The target is a NarL/FixJ family DNA-binding response regulator with REC and HTH domains, from Flavobacteriaceae.

Target sequence: MKKLTKLLIVDDHPMVVRGYEITLEQIQQHYPLDVYSSNDCDDVLLKMNELKDDFFELVLLDINLPGTESKSINDGEDLGMYLRRKFPQTKIIIQTGLNDMQYITNIFNSIKPEGFLIKSDIDEDVLITAVGRVLNNKTYYSERVNNLLSPTNFEDIYIDSYNRKILYHLSLGSKMKDLPNHIPLSLPTIERRKKELKKLLGVPEGGNVELLKMARTKGFI

Starting minibinder: MSEFAERREEFFQGLLTSDDLAEIDRRVAELRAIREAARRGGASGAELDKEVMKLLFEVIRRF

Folding the sequences together gives this model.
Amino acid sequence: MKKLTKLLIVDDHPMVVRGYEITLEQIQQHYPLDVYSSNDCDDVLLKMNELKDDFFELVLLDINLPGTESKSINDGEDLGMYLRRKFPQTKIIIQTGLNDMQYITNIFNSIKPEGFLIKSDIDEDVLITAVGRVLNNKTYYSERVNNLLSPTNFEDIYIDSYNRKILYHLSLGSKMKDLPNHIPLSLPTIERRKKELKKLLGVPEGGNVELLKMARTKGFI
Amino acid sequence: MSEFAERREEFFQGLLTSDDLAEIDRRVAELRAIREAARRGGASGAELDKEVMKLLFEVIRRF
């Protein structure tokens, strides 16, 4: 029996899954694909476990996927990091909606996906091109993602999870004095980390407004 | 072909509004049949197939 290249589509909207399946049927002559789909994290984990000695060559992952408690996976980003760690042979194409645009840099740095698409930009040709390029060991990023990752806009800045939580809660309008209610750190520690964040983001003399503006510009919020 | 052109707005509106997987699968099966017939139709069939997929992705982008 010939082995086909296994591809998994992960999206919690069945219409997206069915549309991608129809699209990928067109390229079966060039890429003999065995296409699977999942609508939730538990089913992804089940399917990964069922493969035994095989693996999915490629996963098309919706970053907005709801998580599951069974592996401490809280969302699609956590699932992507899990897949990268546990299944290093599996290539990943991320799809994200407009609501997640401010987190593109964080998602890229946490998963290092071979493809990264904005869902509103995906059409038949984009999907086919992205799948084809990634299966040929190349990358494919939507133009808006490329612009954020370009040498003129992208800096290799690491911001750890506590610092990302600080930025996040400040962006929601939280007062500094209230941050210890959301982040398991003392207020003095949070203040020190905020000062470090200002230095990392190039606004050491700025206030919260300047800090948050730079964080958004660089894709951390 | 003419019948589908008149039905296409209703067809894709149904895909956009359906929460029922069985209904989605019925419409997807019909869509596959339409695409297969279109591929047999030469240049005008190829143009229909391209338009069908364009409309499908307009629905997909709503999700």

Every structure and outcome here is a computed prediction, with no measurement behind it.

## Candidate 1

Binder Ile60 rests on target Val16 and Gly19, Phe63 covers target His13, Met15 and Val16, and Phe4 makes no lasting contact. How does Phe4→Ile + Ile60→Leu + Phe63→Arg affect complex formation?

Complex formation is predicted to be strongly disfavoured, so the starting design remains the parent, the base for further edits. No reliable pose emerges. A charge on the largely nonpolar patch under binder position 63 is a plausible cause, though no edit is isolated.

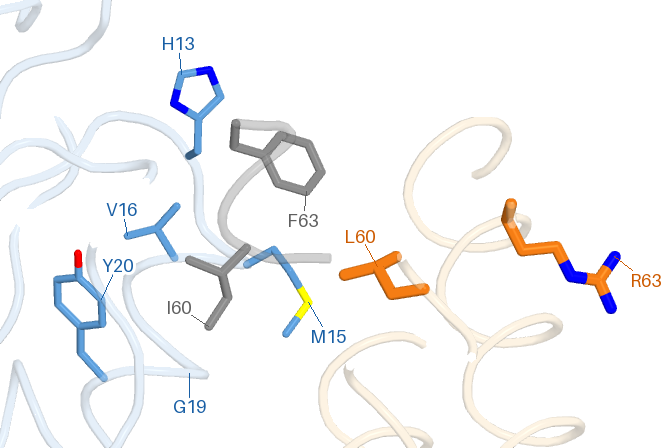
Ile60→Leu + Phe63→Arg overlaid on the parent's pose near target His13, Met15, Val16 and Gly19, with old side chains gray, new ones orange and target residues blue. These views use one predicted model apiece and draw its polar contacts as dashes; the description keeps to bonds found in a majority of the models.

## Candidate 2

Binder Phe57 lies against target Tyr20, Thr23, Ile122, Asp123 and Glu124. Is binding with Phe57→Asn tighter, looser or the same?

Much looser, by prediction, and the parent stays. The binder cannot be placed with confidence. Small, polar asparagine probably cannot replace the ring's broad packing surface.

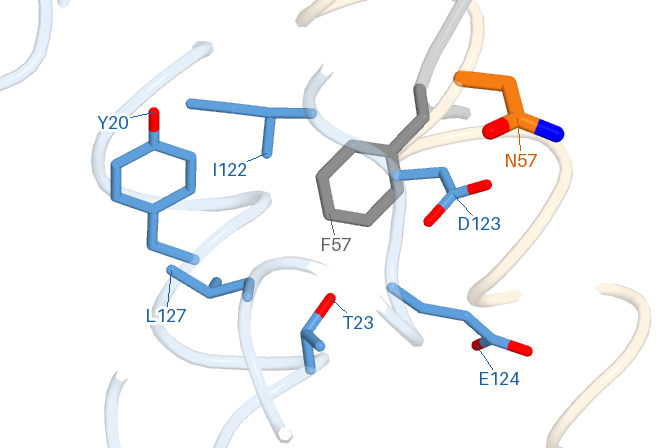
Phe57→Asn beside target Tyr20, Thr23, Ile122, Asp123 and Glu124.

## Candidate 3

Binder Ile60 touches target Val16 and Gly19, while Arg61 hydrogen-bonds to the backbone of target Ser120 and Ile122. Does Ile60→Val + Arg61→Lys retain, exceed or fall short of the parent's binding?

It is predicted to fall far short and is dropped. Its pose is uncertain. Both edits shorten a side chain, which may loosen packing and put the target backbone out of reach.

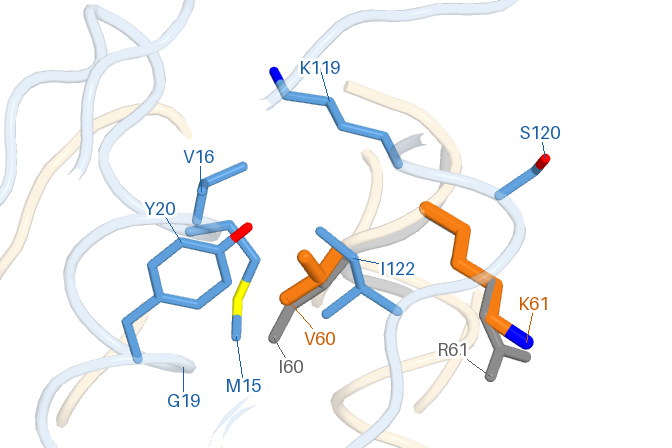
Ile60→Val + Arg61→Lys near target Val16, Gly19, Ser120 and Ile122.

## Candidate 4

Binder Leu15 meets target Met15. Binder Ile24 grazes target Pro14, Met15 and Arg18, and binder Leu56 grazes target Met15, Gly19 and Ile22. Would you call Leu15→Tyr + Ile24→Leu + Leu56→Glu a gain or a loss?

A large predicted loss, leaving the parent unchanged. No convincing complex forms in the model. Glutamate may be costly beside nonpolar target residues, although either other edit could contribute.

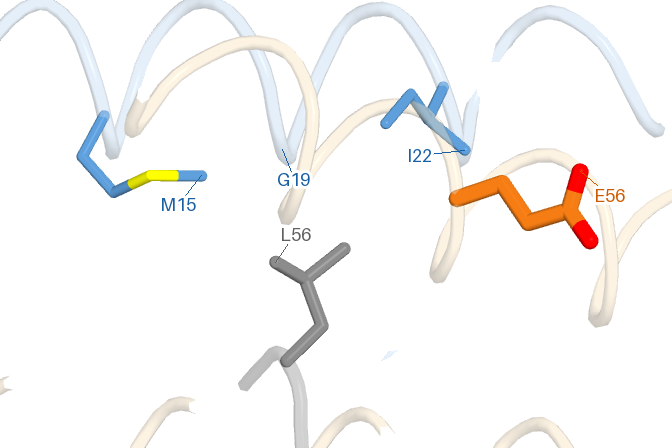
Leu56→Glu overlaid on the parent's pose near target Met15, Gly19 and Ile22.

## Candidate 5

Binder Asp49 brushes target Gln26, Leu56 skims target Met15, Gly19 and Ile22, and Arg61 bonds to the target backbone at Ser120 and Ile122. What does Asp49→Leu + Leu56→Ala + Arg61→Tyr do to complex formation?

The complex is predicted to be heavily disfavoured, and the edits are discarded. There is no dependable pose. Tyrosine probably cannot reproduce arginine's hydrogen bonds, and alanine offers less surface for packing.

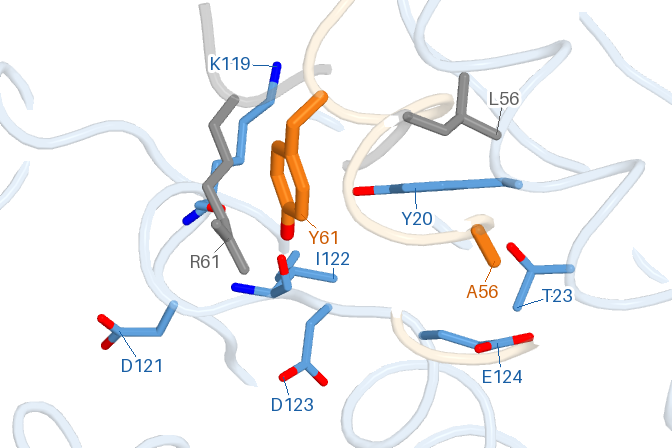
Arg61→Tyr + Leu56→Ala overlaid on the parent's pose, with target Tyr20, Lys119, Ile122 and Asp123.

## Candidate 6

Binder Glu47, in helix 3, has no consistent target partner. What is your verdict on Glu47→Arg: tighter, looser or the same?

Tighter, as predicted for this variant, which becomes the parent. Arg47 lies against target Gln26. Binder Ile24 gains contact with target Pro14 and Met15, and binder Val59 with Met15, while binder Arg35 leaves target Ile22 and Phe57 leaves target Thr23. The longer side chain may help the binder settle a little differently.

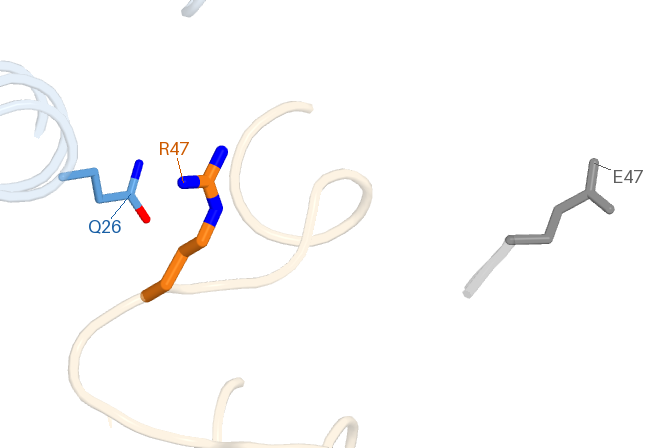
Glu47→Arg beside target Gln26, with the old binder overlaid on the new pose.

## Candidate 7

Binder Glu6, in helix 1, makes no lasting target contact. Does Glu6→Arg match, exceed or fall short of the parent?

Its computed binding falls far short, so Glu6 stays. Arg6 also finds no steady partner, and binder Phe57 regains target Thr23. These contacts do not explain the loss.

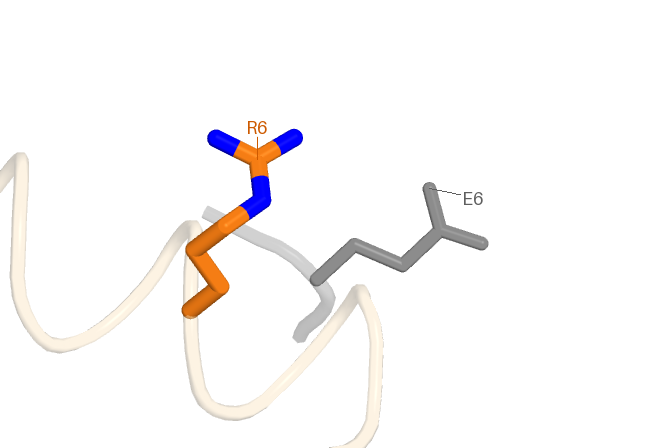
Glu6→Arg, with no target residue close enough to draw.

## Candidate 8

Binder Asp19, in a loop, grazes target Pro14. Binder Phe57 meets target Tyr20 and Ile122 through Glu124, and Phe63 covers target His13, Met15 and Val16. In your view, is Asp19→Thr + Phe57→Gln + Phe63→Met a gain or a loss?

A heavy loss in the prediction, and the parent stands. The pose is unresolved. Glutamine at binder position 57 is a likely contributor, since the similar asparagine was damaging alone.

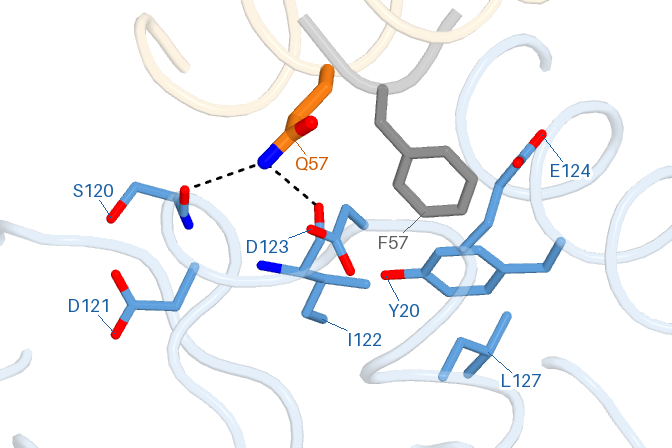
Phe57→Gln beside target Tyr20, Ile122, Asp123 and Glu124.

## Candidate 9

Binder Arg47 touches target Gln26, Leu48 brushes target Ile22 and Gln26, and Phe57 sits against target Tyr20 and Ile122 through Glu124. How does complex formation respond to Arg47→Phe + Leu48→Met + Phe57→Leu?

It is predicted to be strongly disfavoured, and nothing is kept. No trustworthy pose appears. Leucine may underfill the ring's site, but the helpful Arg47 is lost too, so the blame cannot be assigned.

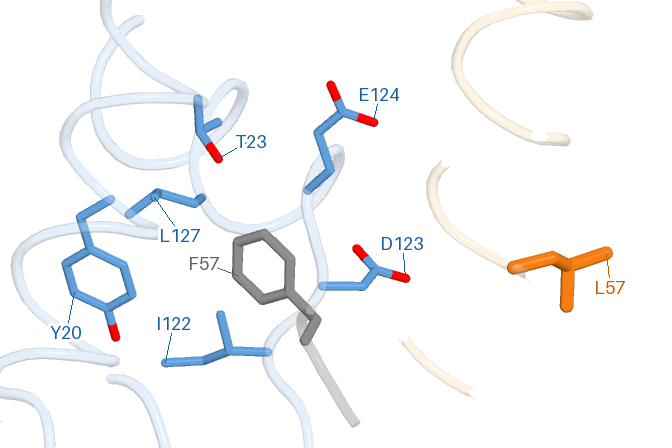
Phe57→Leu overlaid on the parent's pose near target Tyr20, Thr23, Ile122 and Glu124.

## Candidate 10

Binder Ile60 now nestles against target Met15, Val16, Gly19 and Tyr20, while Arg61 touches target Ser120 and bonds to the Ile122 backbone. Does Ile60→Arg + Arg61→His make binding tighter, looser or no different?

Far looser, according to the model, so the parent remains. The binder has no clear placement. Arginine probably suits this close, nonpolar site poorly, and histidine may be too short for the backbone bond.

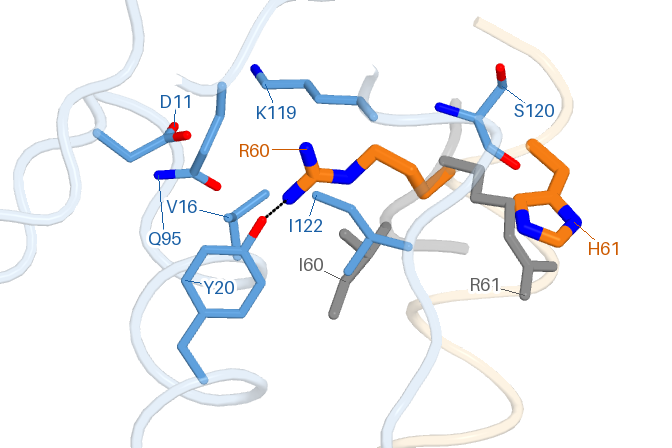
Ile60→Arg + Arg61→His near target Val16, Tyr20, Ser120 and Ile122.

## Candidate 11

Binder Leu21 leans on target Arg18, Leu56 meets target Met15, and Arg62 has no regular partner. Does Leu21→Glu + Leu56→Ile + Arg62→Gln retain, exceed or fall short of the parent's binding?

It is predicted to exceed it, and all three edits enter the parent. Glu21 touches target Pro14 and forms a salt bridge with Arg18. Ile56 keeps target Met15, and Gln62 stays free. The new charge pair is the likeliest explanation, though it is not tested alone.

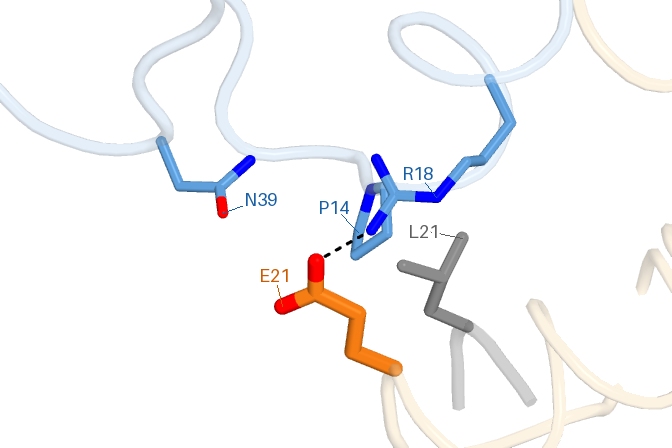
Leu21→Glu beside target Pro14, Arg18 and Asn39.

## Candidate 12

Binder Asp25, in helix 2, also forms a salt bridge with target Arg18. Would you judge Asp25→Tyr a gain or a loss?

A large computed loss, so Asp25 stays. No reliable pose is found. Removing the charge probably breaks the pairing with target Arg18, and the bulky ring may add crowding.

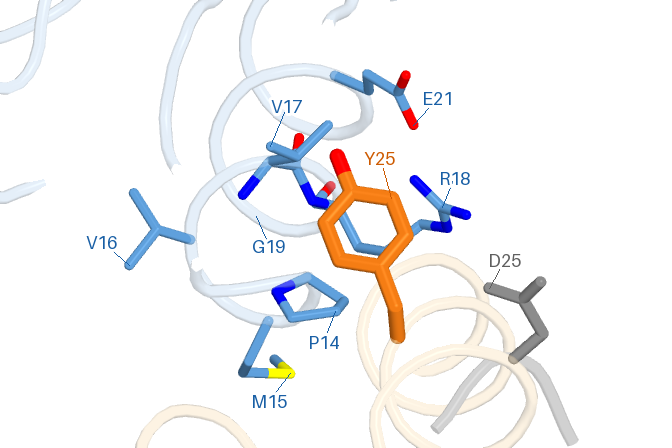
Asp25→Tyr overlaid on the parent's pose near target Pro14, Met15 and Arg18.

## Candidate 13

Binder Glu21 contacts target Pro14 and pairs with Arg18, while binder Val28 and Ile56 touch target Met15. What do you expect of complex formation with Glu21→Ile + Val28→Ala + Ile56→Met?

It is predicted to be much less favourable, and the parent is kept. Ile21 only grazes target Pro14 and Arg18, Ala28 meets target Arg18, and Met56 covers target Met15 and Gly19. Binder Arg35 gains packing and a backbone hydrogen bond at target Ile22, plus a salt bridge with Glu124. Losing Glu21's charge pair may outweigh these additions, though the other edits could also hurt.

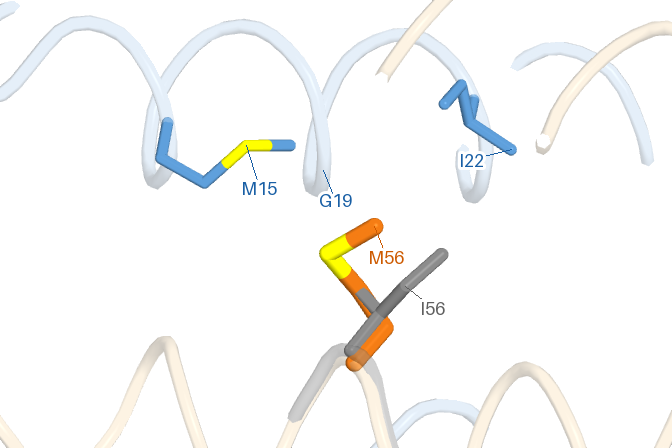
Ile56→Met beside target Met15, Gly19 and Ile22.

## Candidate 14

Binder Ile56 and Val59 press on target Met15, and Phe63 covers target His13, Met15 and Val16. What is the verdict on Ile56→Val + Val59→Leu + Phe63→Tyr: tighter, looser or the same?

Much looser in the prediction, and the edits are dropped. Leu59 and Tyr63 keep the old partners, but Val56 only skims target Met15 and Gly19. Binder Ile24 loses target Pro14, Val28 trades target Met15 for Arg18 and Ile22, and Arg35 gains target Ile22. Thinner packing around target Met15 may be responsible.

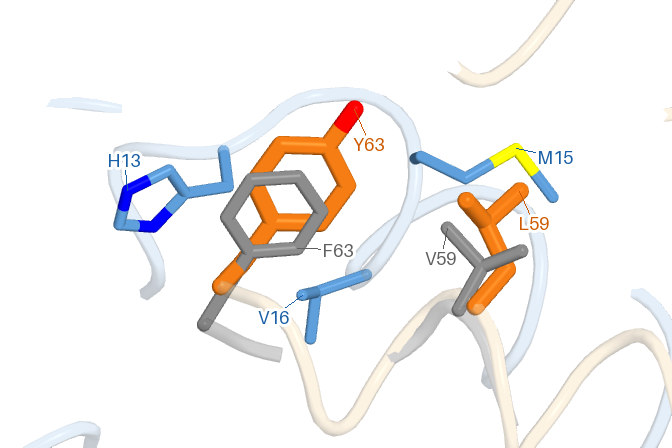
Phe63→Tyr + Val59→Leu beside target His13, Met15 and Val16.

## Candidate 15

Binder Gly14, in helix 1, has no steady partner, while the terminal Phe63 lies over target His13, Met15 and Val16. Does Gly14→Ile + Phe63→Leu match, exceed or fall short of the parent?

Its modelled binding exceeds the parent's, and both edits carry forward. Leu63 keeps the same partners, Ile14 has none, and binder Val28 adds target Arg18. The contacts explain little. Leucine may fit more comfortably, or replacing flexible glycine may steady the helix.

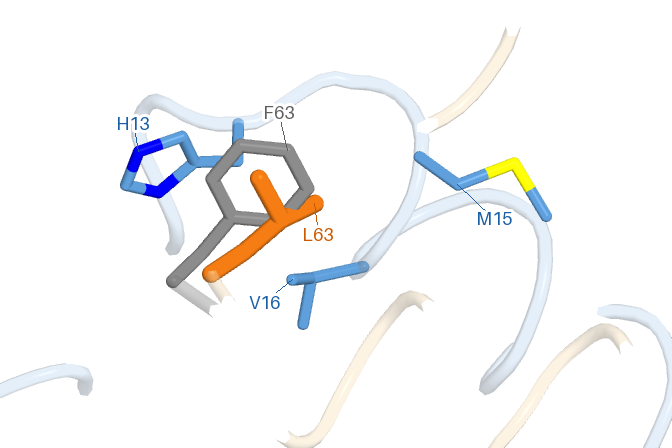
Phe63→Leu beside target His13, Met15 and Val16.

## Candidate 16

Binder Glu21 touches target Pro14 and pairs with Arg18, Ile24 meets target Pro14 and Met15, and Ile60 rests on target Val16, Gly19 and Tyr20. Do you see a gain or a loss in Glu21→Thr + Ile24→Val + Ile60→Tyr?

A large predicted loss, and the parent holds. Thr21 loses the salt bridge, and both it and Val24 merely brush the old partners. Tyr60 contacts target Val16, Tyr20, Lys119 and Ile122 and hydrogen-bonds to Tyr20, which binder Phe57 no longer touches. The new ring may displace Phe57 while the shorter residues loosen helix 2's packing.

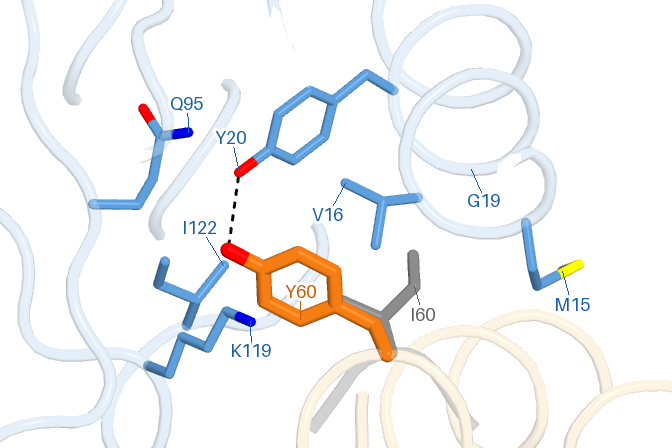
Ile60→Tyr near target Val16, Gly19, Tyr20, Lys119 and Ile122.

## What the target wants

Candidate 15 is the best design overall, with predicted binding far better than the start's. It carries Gly14→Ile + Leu21→Glu + Glu47→Arg + Leu56→Ile + Arg62→Gln + Phe63→Leu.

Final sequence: MSEFAERREEFFQILLTSDDEAEIDRRVAELRAIREAARRGGASGARLDKEVMKLIFEVIRQL

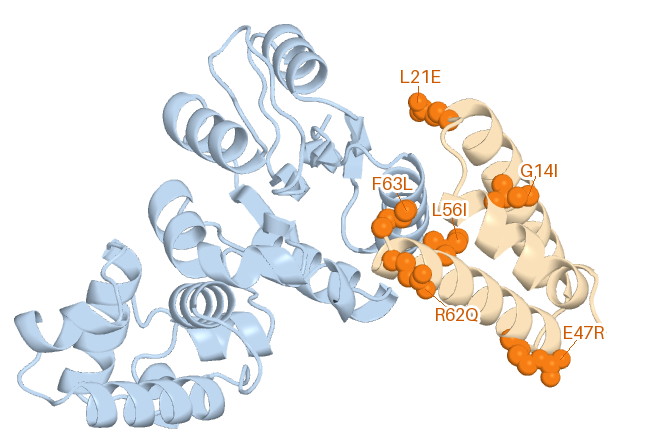
The final complex, with the target pale blue, the binder pale orange and side chains that differ from the start as orange spheres.

The predictions favour a nonpolar centre with well-placed charges at its edges. Binder Leu15, Ile24, Val28, Ile56, Val59 and Leu63 surround target Met15 with aliphatic side chains. Binder Ile60 fits over target Val16, Gly19 and Tyr20, and Phe57 spreads its ring between target Tyr20 and Ile122 through Glu124.

At the edges, they favour acidic residues at binder positions 21 and 25, facing target Arg18, and arginine at 61, reaching the backbone of target Ile122. Binder Arg32 pairs with target Glu25 and joins Met53 against target Ile22, though neither binder residue is varied. Arginine at binder position 47 helps when introduced alone, yet is not among the final interface contacts.

The predictions argue most directly against a small polar residue at binder position 57, tyrosine at 25 and, for unclear reasons, arginine at 6. Charges at 56, 60 or 63, shorter side chains around target Met15, and replacements of Ile60 or Arg61 also accompany large predicted losses, although that evidence comes only from combined edits.